# Nanobody against thymidylate kinase: a walk through the interface

Target sequence, thymidylate kinase from Verrucomicrobiota: MNRLITFEGSEGCGKTTQISLLKEKLETRGETVLVTREPGGTPLGEKIRHLLKDAPEGKGMTDATELLLFSASRAELVTKVIAPALKEGAWVLCDRFTDSTFVYQGIARELPIEFISTLNLFATGDLVPGLTLLLEVSPAKAAERMAHRATRDRIEDEEPEFFDIVREGFVTLAESEPDRIKRINADADPGTVAEIIWTHFLHAFPA

Starting nanobody sequence: EVQLVESGGGVVQPGGSLRLSCVASRITSEFSLVAWYRQTPGNQRDWLATINILGSSAYADSVKGRFTVSRDNAKNTVYLQMNSLRPEDTALYYCRDGSGKYWGQGTLVTVSS

Structure prediction before any mutation:
Amino acid sequence: MNRLITFEGSEGCGKTTQISLLKEKLETRGETVLVTREPGGTPLGEKIRHLLKDAPEGKGMTDATELLLFSASRAELVTKVIAPALKEGAWVLCDRFTDSTFVYQGIARELPIEFISTLNLFATGDLVPGLTLLLEVSPAKAAERMAHRATRDRIEDEEPEFFDIVREGFVTLAESEPDRIKRINADADPGTVAEIIWTHFLHAFPA
Amino acid sequence: EVQLVESGGGVVQPGGSLRLSCVASRITSEFSLVAWYRQTPGNQRDWLATINILGSSAYADSVKGRFTVSRDNAKNTVYLQMNSLRPEDTALYYCRDGSGKYWGQGTLVTVSS
Repeated sequence: MNRLITFEGSEGCGKTTQISLLKEKLETRGETVLVTREPGGTPLGEKIRHLLKDAPEGKGMTDATELLLFSASRAELVTKVIAPALKEGAWVLCDRFTDSTFVYQGIARELPIEFISTLNLFATGDLVPGLTLLLEVSPAKAAERMAHRATRDRIEDEEPEFFDIVREGFVTLAESEPDRIKRINADADPGTVAEIIWTHFLHAFPA
Repeated sequence: EVQLVESGGGVVQPGGSLRLSCVASRITSEFSLVAWYRQTPGNQRDWLATINILGSSAYADSVKGRFTVSRDNAKNTVYLQMNSLRPEDTALYYCRDGSGKYWGQGTLVTVSS
């Protein structure tokens, strides 16, 4: 079982906070931990991230282009950062990974699921996370967070129906892989959520 | 594979400080993941610290609190700031790309009174 742990969920569900808390917990035990994110995490990947999220040139991007740019960033990140770090015995905590592409591009954009599965295997060199933490917020809390957003990137600008499909898509994916993907109720305070995550970590990675 | 070059070594008294530099040979291919190591005669290279492009860093227990790894994107450079140096920090210091296979010449740090 490899030491890649991925965090998934909607925007504003607390991924950054929980990544930081898990890193601290692991480091207290004497573990080596690196944090990264997708898209991005390499010099090339950070430019791709800008194209996907914020660049004016990315407006009107086709769904196929979107998929391929995410995949390109992923291929670079795995080869240059994730795989080398895992090989040296580090834990890697990654904000989004292949499951995001499956849900956003596959389910929500309706791109071919079988192709996406093949593309993910190619981009990652068959690397599969040892644990995926899906942070879920209640519909009421999700609506509250969306109402407070003043500025949204290109993907965040989609209609509310898109995000309903994304939320449902993550649930479907989690139910299909319950050993790897753990659904985390993220409505509770950050400390409580972190304790729940720690319990899942200990079960996934017994001493 | 990115070639990395170490510099900044020298002689310093116990309790002193030094800053080592690690420079990538190509500006466009540089800093996905960089790790620092050191080696004393007759021993294996010991890992010290790692940093990625997002500034996420990790440290070996032996140097936590004394050494800091950082990066300067404009100069395509990774630094190792070494504070509160001790005689046992005397070693040849290396940086390496996390995906790379080859070691550079290293830079020598000598801590003696």

## The site and the starting contacts

Thymidylate kinase adds a phosphate to dTMP, a step in making DNA building blocks. The structures and binding effects on this page are all computed, and none of them is an experimental finding. Residues are numbered sequentially along each chain, so nanobody numbers do not follow an antibody scheme.

The modelled site joins a strand (target Thr32 to Arg37), the loop after it (Gly41, Thr42), the start of a helix (Pro43, Glu46) and a second helical surface (Thr79, Lys80, Val81, Pro84, Ala85). In the starting model, the binder's CDR1 faces the helices: Glu30 rests on Pro43, Ser32 on Thr42 and Leu33 on Val81. CDR2 covers the strand and loop. There, Asn52 and Ser56 hydrogen-bond to the backbone of Val35, Ile53 and Leu54 cover the loop, and Ser57 uses its own backbone to hydrogen-bond to Lys23. The framework residue Trp47 sits against Thr32.

Each step below changes one or two binder residues in the incumbent, the best design so far.

## CDR1 and CDR2 around Thr42, Pro43 and Val35

Step 1 combines S32T in CDR1 with N52L in CDR2. The pair is predicted to be severely damaging, and the starting design remains the incumbent. Ser32 touches target Thr42, and Asn52 hydrogen-bonds to the backbone of Val35; with both swaps, the model finds no reliable placement for either residue. A likely factor is that leucine's side chain cannot form hydrogen bonds, though the step does not separate the two swaps.

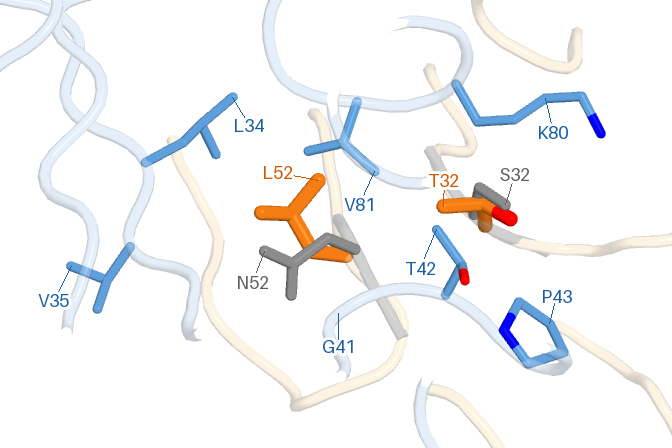
Close-up of S32T and N52L, with the old side chains in gray, the new ones in orange and target residues, including Val35, Thr42 and Lys80, in blue. The close-ups each come from a single predicted structure, whose polar contacts are dashed; the text follows the consensus of the predictions, so the two can differ.

Step 2 is a single swap in CDR1, E30W. It is predicted to weaken binding, so the incumbent stays. Glu30 lies against target Pro43, whereas Trp30 only grazes it. Tryptophan offers more nonpolar surface than glutamate, so a proline neighbor might seem to suit it, and the contacts do not show why it fails to settle here.

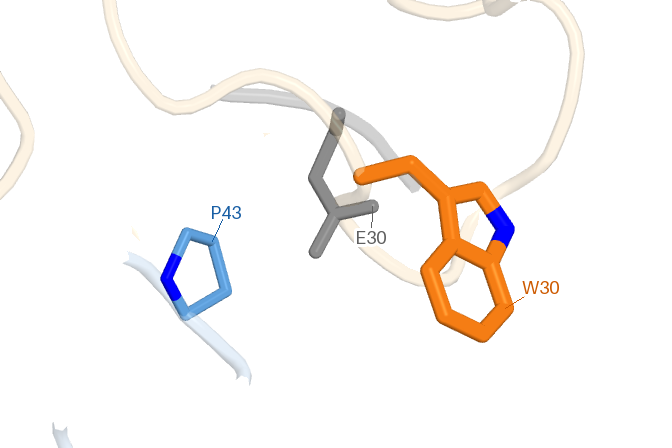
Close-up of E30W beside target Pro43.

## CDR1 and the CDR3 edge

Step 3 pairs S32D in CDR1 with R96L in CDR3. The modelled interface deteriorates sharply, and neither swap is kept. Ser32 starts against target Thr42, while Arg96 makes only slight contact with Glu88. Neither replacement is placed with confidence. Losing the positive charge near Glu88 may contribute, but the effect of Asp32 cannot be read separately.

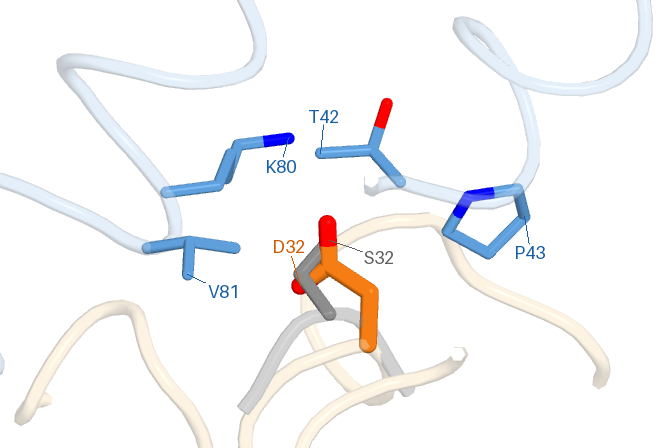
Close-up of S32D near target Thr42, Pro43, Lys80 and Val81.

Step 4 makes S99K in CDR3, and it too is predicted to weaken binding by a large margin. The incumbent is unchanged. Ser99 lightly touches target Thr79, Lys80 and Pro84; Lys99 makes fuller contact with Thr79 and Lys80. Elsewhere, the binder's Glu30 gains a salt bridge to Lys80 but also comes near the like-charged Glu76. More contact does not mean a better interface here, probably because Lys99 places a positive charge against the positive Lys80.

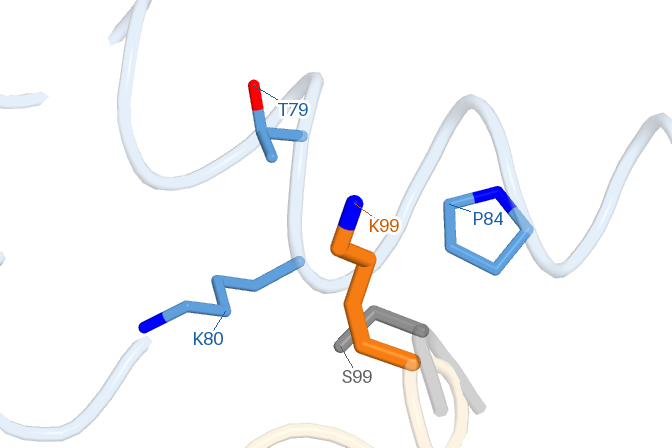
Close-up of S99K beside target Thr79, Lys80 and Pro84.

## CDR1 and CDR2 along Pro43 and Glu46

Step 5 brings E30W together with I53Y in CDR2. The pair is predicted to be advantageous and becomes the new incumbent. Trp30 now rests firmly on target Pro43. Tyr53 keeps the contacts Ile53 had with Gly41, Thr42 and Pro43, and extends to Glu46. Since E30W alone is predicted to be harmful, Tyr53 makes the difference alongside Trp30, plausibly through its larger, aromatic side chain. Whether I53Y would help without Trp30 is untested.

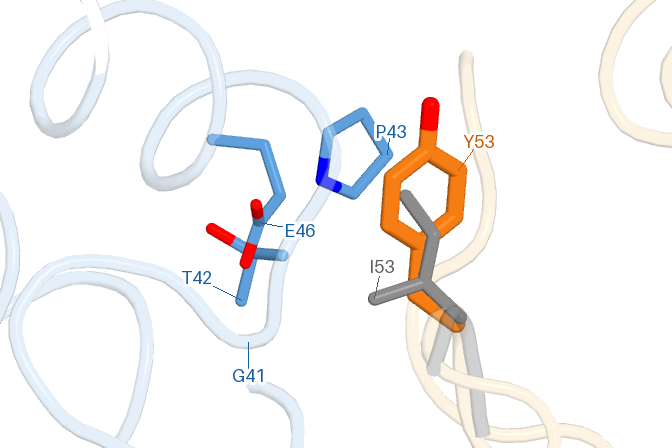
Close-up of I53Y across target Gly41, Thr42, Pro43 and Glu46.

## CDR3 at Glu88, and the loops beside it

Step 6 tests R96L by itself. It is predicted to be severely damaging, and Arg96 stays. Arg96 has only a light contact with target Glu88, and Leu96 has no lasting contact with the target at all. Leucine cannot offer the positive charge that suits a glutamate, which may be part of the cost, although so large a drop is more than this one light contact explains.

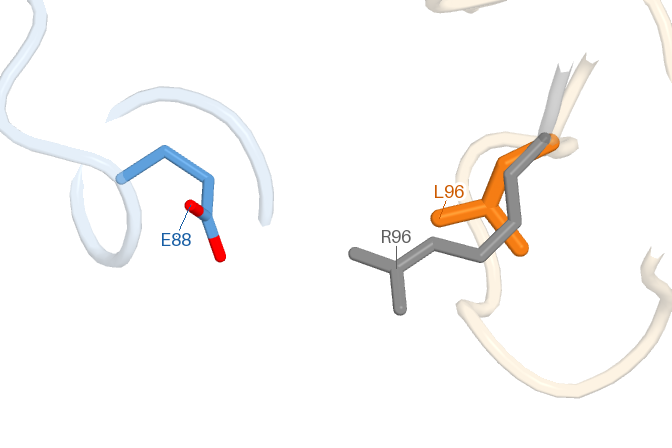
Close-up of R96L near target Glu88.

Step 7 changes F31L in CDR1 and L54Y in CDR2. Binding is predicted to weaken greatly, and the incumbent holds. Phe31 contributes little, grazing target Pro43, while Leu54 lies against Thr36, Arg37, Gly41 and Glu46. The model cannot place either new residue with confidence. Tyrosine may be too large for the space leucine fills, but the two swaps are not separated.

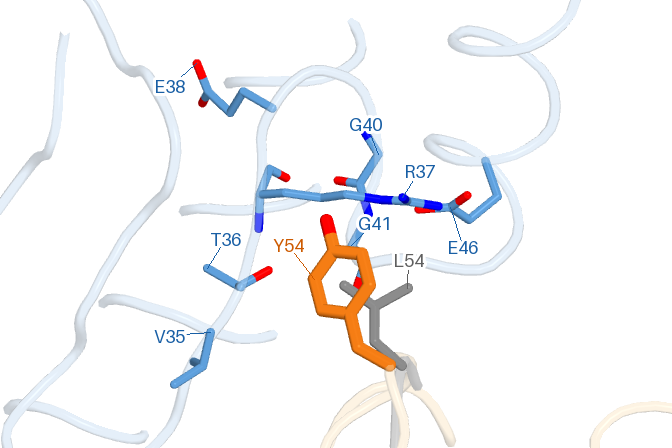
Close-up of L54Y, laid onto the earlier design's pose, around target Thr36, Arg37, Gly41 and Glu46.

Step 8 is S32W in CDR1, a swap predicted to be highly damaging; it is not carried forward. Ser32 fits against target Thr42 and Lys80, and no dependable position emerges for Trp32. The likely problem is size, as tryptophan is far bulkier than serine.

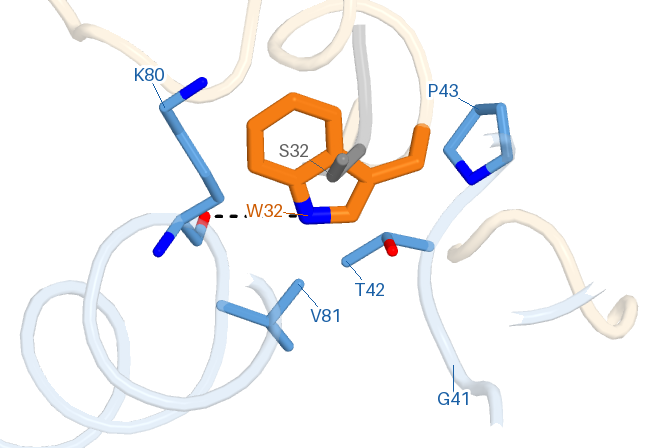
Close-up of S32W near target Thr42, Pro43, Lys80 and Val81.

## CDR1 and CDR3 across Pro43 and Lys80

Step 9 joins T28I and S32A, both in CDR1. The modelled interface improves, and both swaps enter the incumbent. Thr28 has no lasting contact, while Ile28 lightly reaches target Pro43. Ala32 keeps the contact with Thr42 but gives up the one with Lys80. Nearby, Trp30 gains contact with Thr79, and Arg96 forms a salt bridge with Glu88. Extra nonpolar surface from isoleucine beside a proline may help, but the gain belongs to the pair.

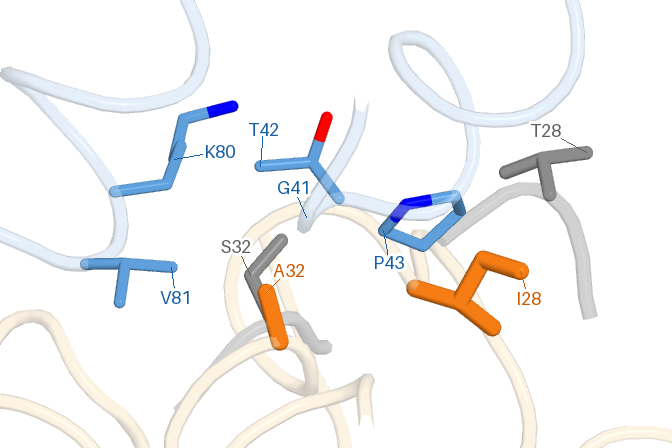
Close-up of S32A and T28I near target Thr42, Pro43 and Lys80.

Step 10 makes G98S in CDR3. This swap is predicted to strengthen binding and is carried forward. Gly98 only brushes target Pro84; Ser98 settles against it and hydrogen-bonds to the backbone of Lys80. In exchange, Leu33 loses its contact with Pro84, and Arg96 loses its salt bridge with Glu88. The new hydrogen bond, which glycine has no side chain to make, probably outweighs those losses.

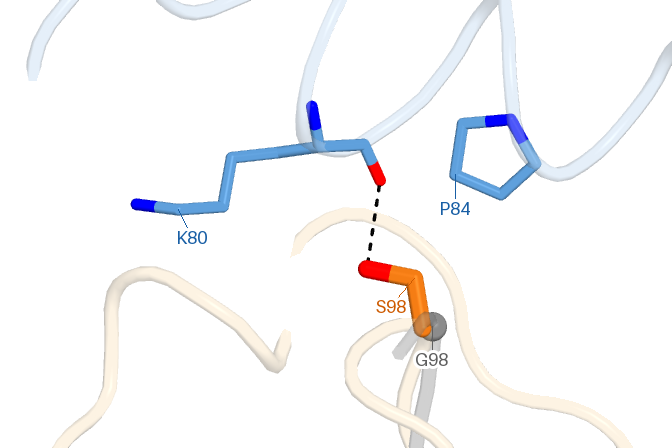
Close-up of G98S beside target Lys80 and Pro84.

## CDR2 position 53 and its neighbors

Step 11 swaps Y53K in CDR2. It is predicted to be very damaging, and the incumbent keeps Tyr53. That tyrosine spans target Gly41, Thr42, Pro43 and Glu46, while Lys53 has no confident placement. A lysine could in principle attract Glu46, but this apparently does not make up for the lost aromatic ring.

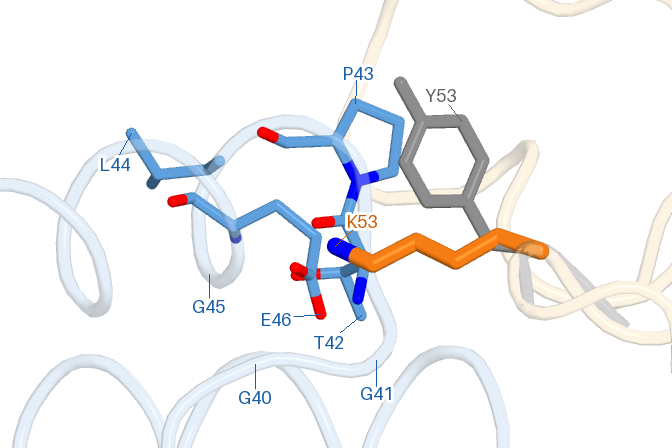
Close-up of Y53K, laid onto the earlier design's pose, around target Gly41, Thr42, Pro43 and Glu46.

Step 12 combines S29V in CDR1 with S98Q in CDR3, and the modelled interface becomes much worse. Both serines stay. Ser29 hydrogen-bonds to target Lys80, and Val29 has no steady contact. Gln98 touches Lys80 but lacks the backbone hydrogen bond and the Pro84 contact of Ser98. Contacts also disappear between Trp30 and Thr79, Leu33 and Ala85, and Tyr53 and Gly41. The lost hydrogen bonds are a reasonable explanation, with no way to divide the blame.

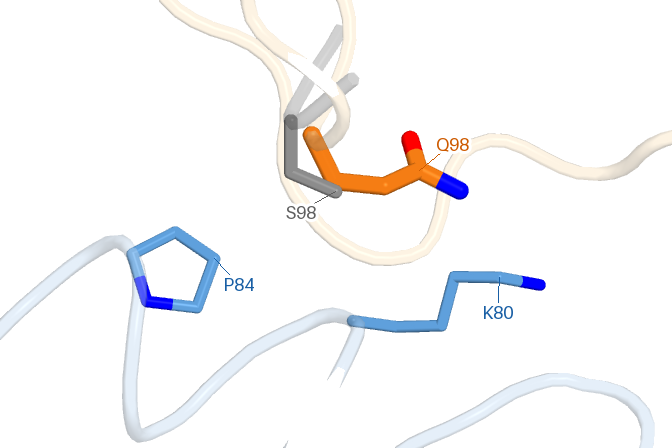
Close-up of S98Q beside target Lys80 and Pro84.

Step 13 returns to position 53 with Y53L. The swap is predicted to weaken binding strongly, leaving the incumbent in place. Leu53 still covers target Gly41, Thr42 and Pro43, but it no longer reaches Glu46, and neighboring Leu54 loses Glu46 as well. Leucine's smaller, non-aromatic side chain probably cannot replace tyrosine's reach.

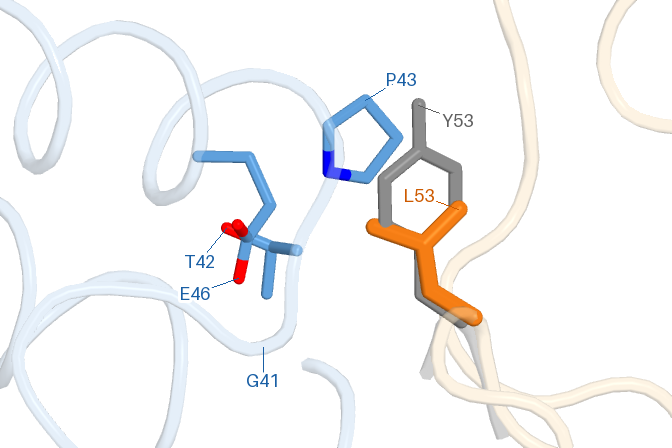
Close-up of Y53L across target Gly41, Thr42, Pro43 and Glu46.

Step 14 pairs S29F in CDR1 with Y53W in CDR2. The prediction is again heavily damaging, and neither swap is adopted. The whole binder shifts in the model. Ser29's hydrogen bond to target Lys80 and Tyr53's contacts all vanish, and neither new residue finds a steady partner. Trp30 also leaves Thr79 and Lys80, and Ser98 loses its hydrogen bond. The added bulk may be what displaces the binder, though which swap matters more is unknown.

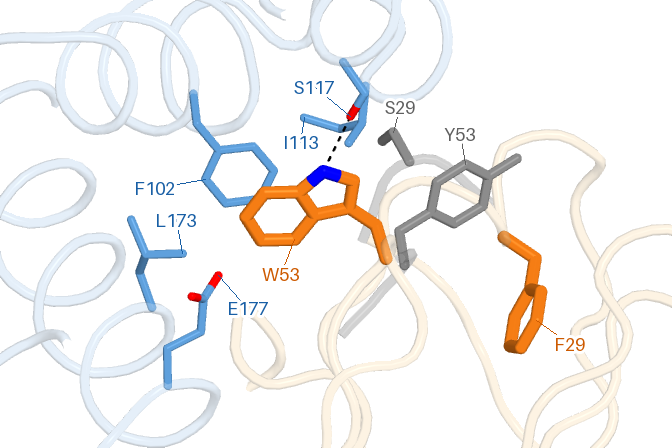
Close-up of Y53W and S29F, with the old binder laid onto the new pose, near target Phe102, Ile113, Ser117, Leu173 and Glu177.

## CDR2 over the strand

Step 15 makes L54V and S57T, both in CDR2. Together they are predicted to be tolerated, with binding about the same, and the incumbent is retained. Val54 touches target Thr36, Arg37, Gly41 and Glu46 more lightly than Leu54 does, as expected of a smaller side chain, and it also brushes Val35. Thr57 keeps the hydrogen bond to Lys23, which comes from the binder's backbone.

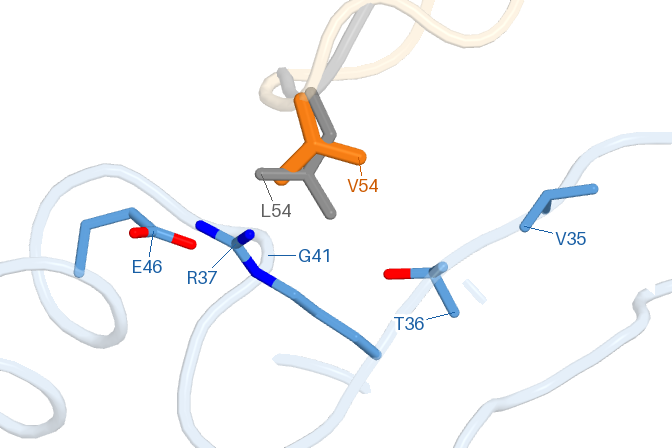
Close-up of L54V over target Val35, Thr36, Arg37, Gly41 and Glu46.

## The resulting design

The overall best is the design from step 10, which carries T28I, E30W, S32A, I53Y and G98S. It is predicted to bind far better than the starting nanobody, with a confidently modelled interface.

Final nanobody sequence: EVQLVESGGGVVQPGGSLRLSCVASRIISWFALVAWYRQTPGNQRDWLATINYLGSSAYADSVKGRFTVSRDNAKNTVYLQMNSLRPEDTALYYCRDSSGKYWGQGTLVTVSS

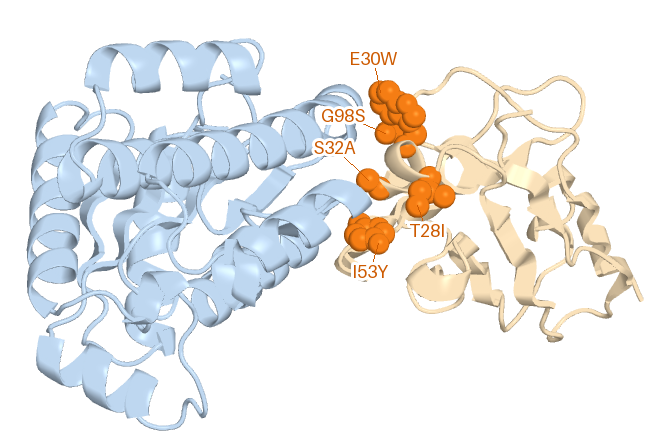
The whole final complex, with the target in pale blue, the binder in pale orange and the side chains that differ from the start as orange spheres.

## What this target wants from a binder

The predictions favor a tyrosine at binder position 53, covering target Gly41, Thr42, Pro43 and Glu46. Leucine and lysine each fare far worse there, and tryptophan fails in a pair. Trp30 works beside Tyr53, over Thr79 and Lys80 in the final model, but not beside the original Ile53.

Near Thr42, position 32 favors a small residue. Serine and alanine both appear in successful designs, while tryptophan is strongly disfavored; threonine and aspartate fail only in pairs, so their own effects stay uncertain.

Around Lys80, small polar side chains look best. Ser98 beats glycine, and Ser29 supplies another hydrogen bond, with its replacements failing only in pairs. An added positive charge at position 99 is best avoided. Arg96 is worth keeping near Glu88, even though its visible contact is slight.

Along the strand, Asn52 appears valuable for its hydrogen bond to Val35, although its only replacement was tested in a pair. Position 54 seems to accept leucine or valine, and position 57 serine or threonine; tyrosine at 54 is doubtful. Leu33, Trp47 and Ser56 also make contacts but were never varied, so keeping them is the cautious choice.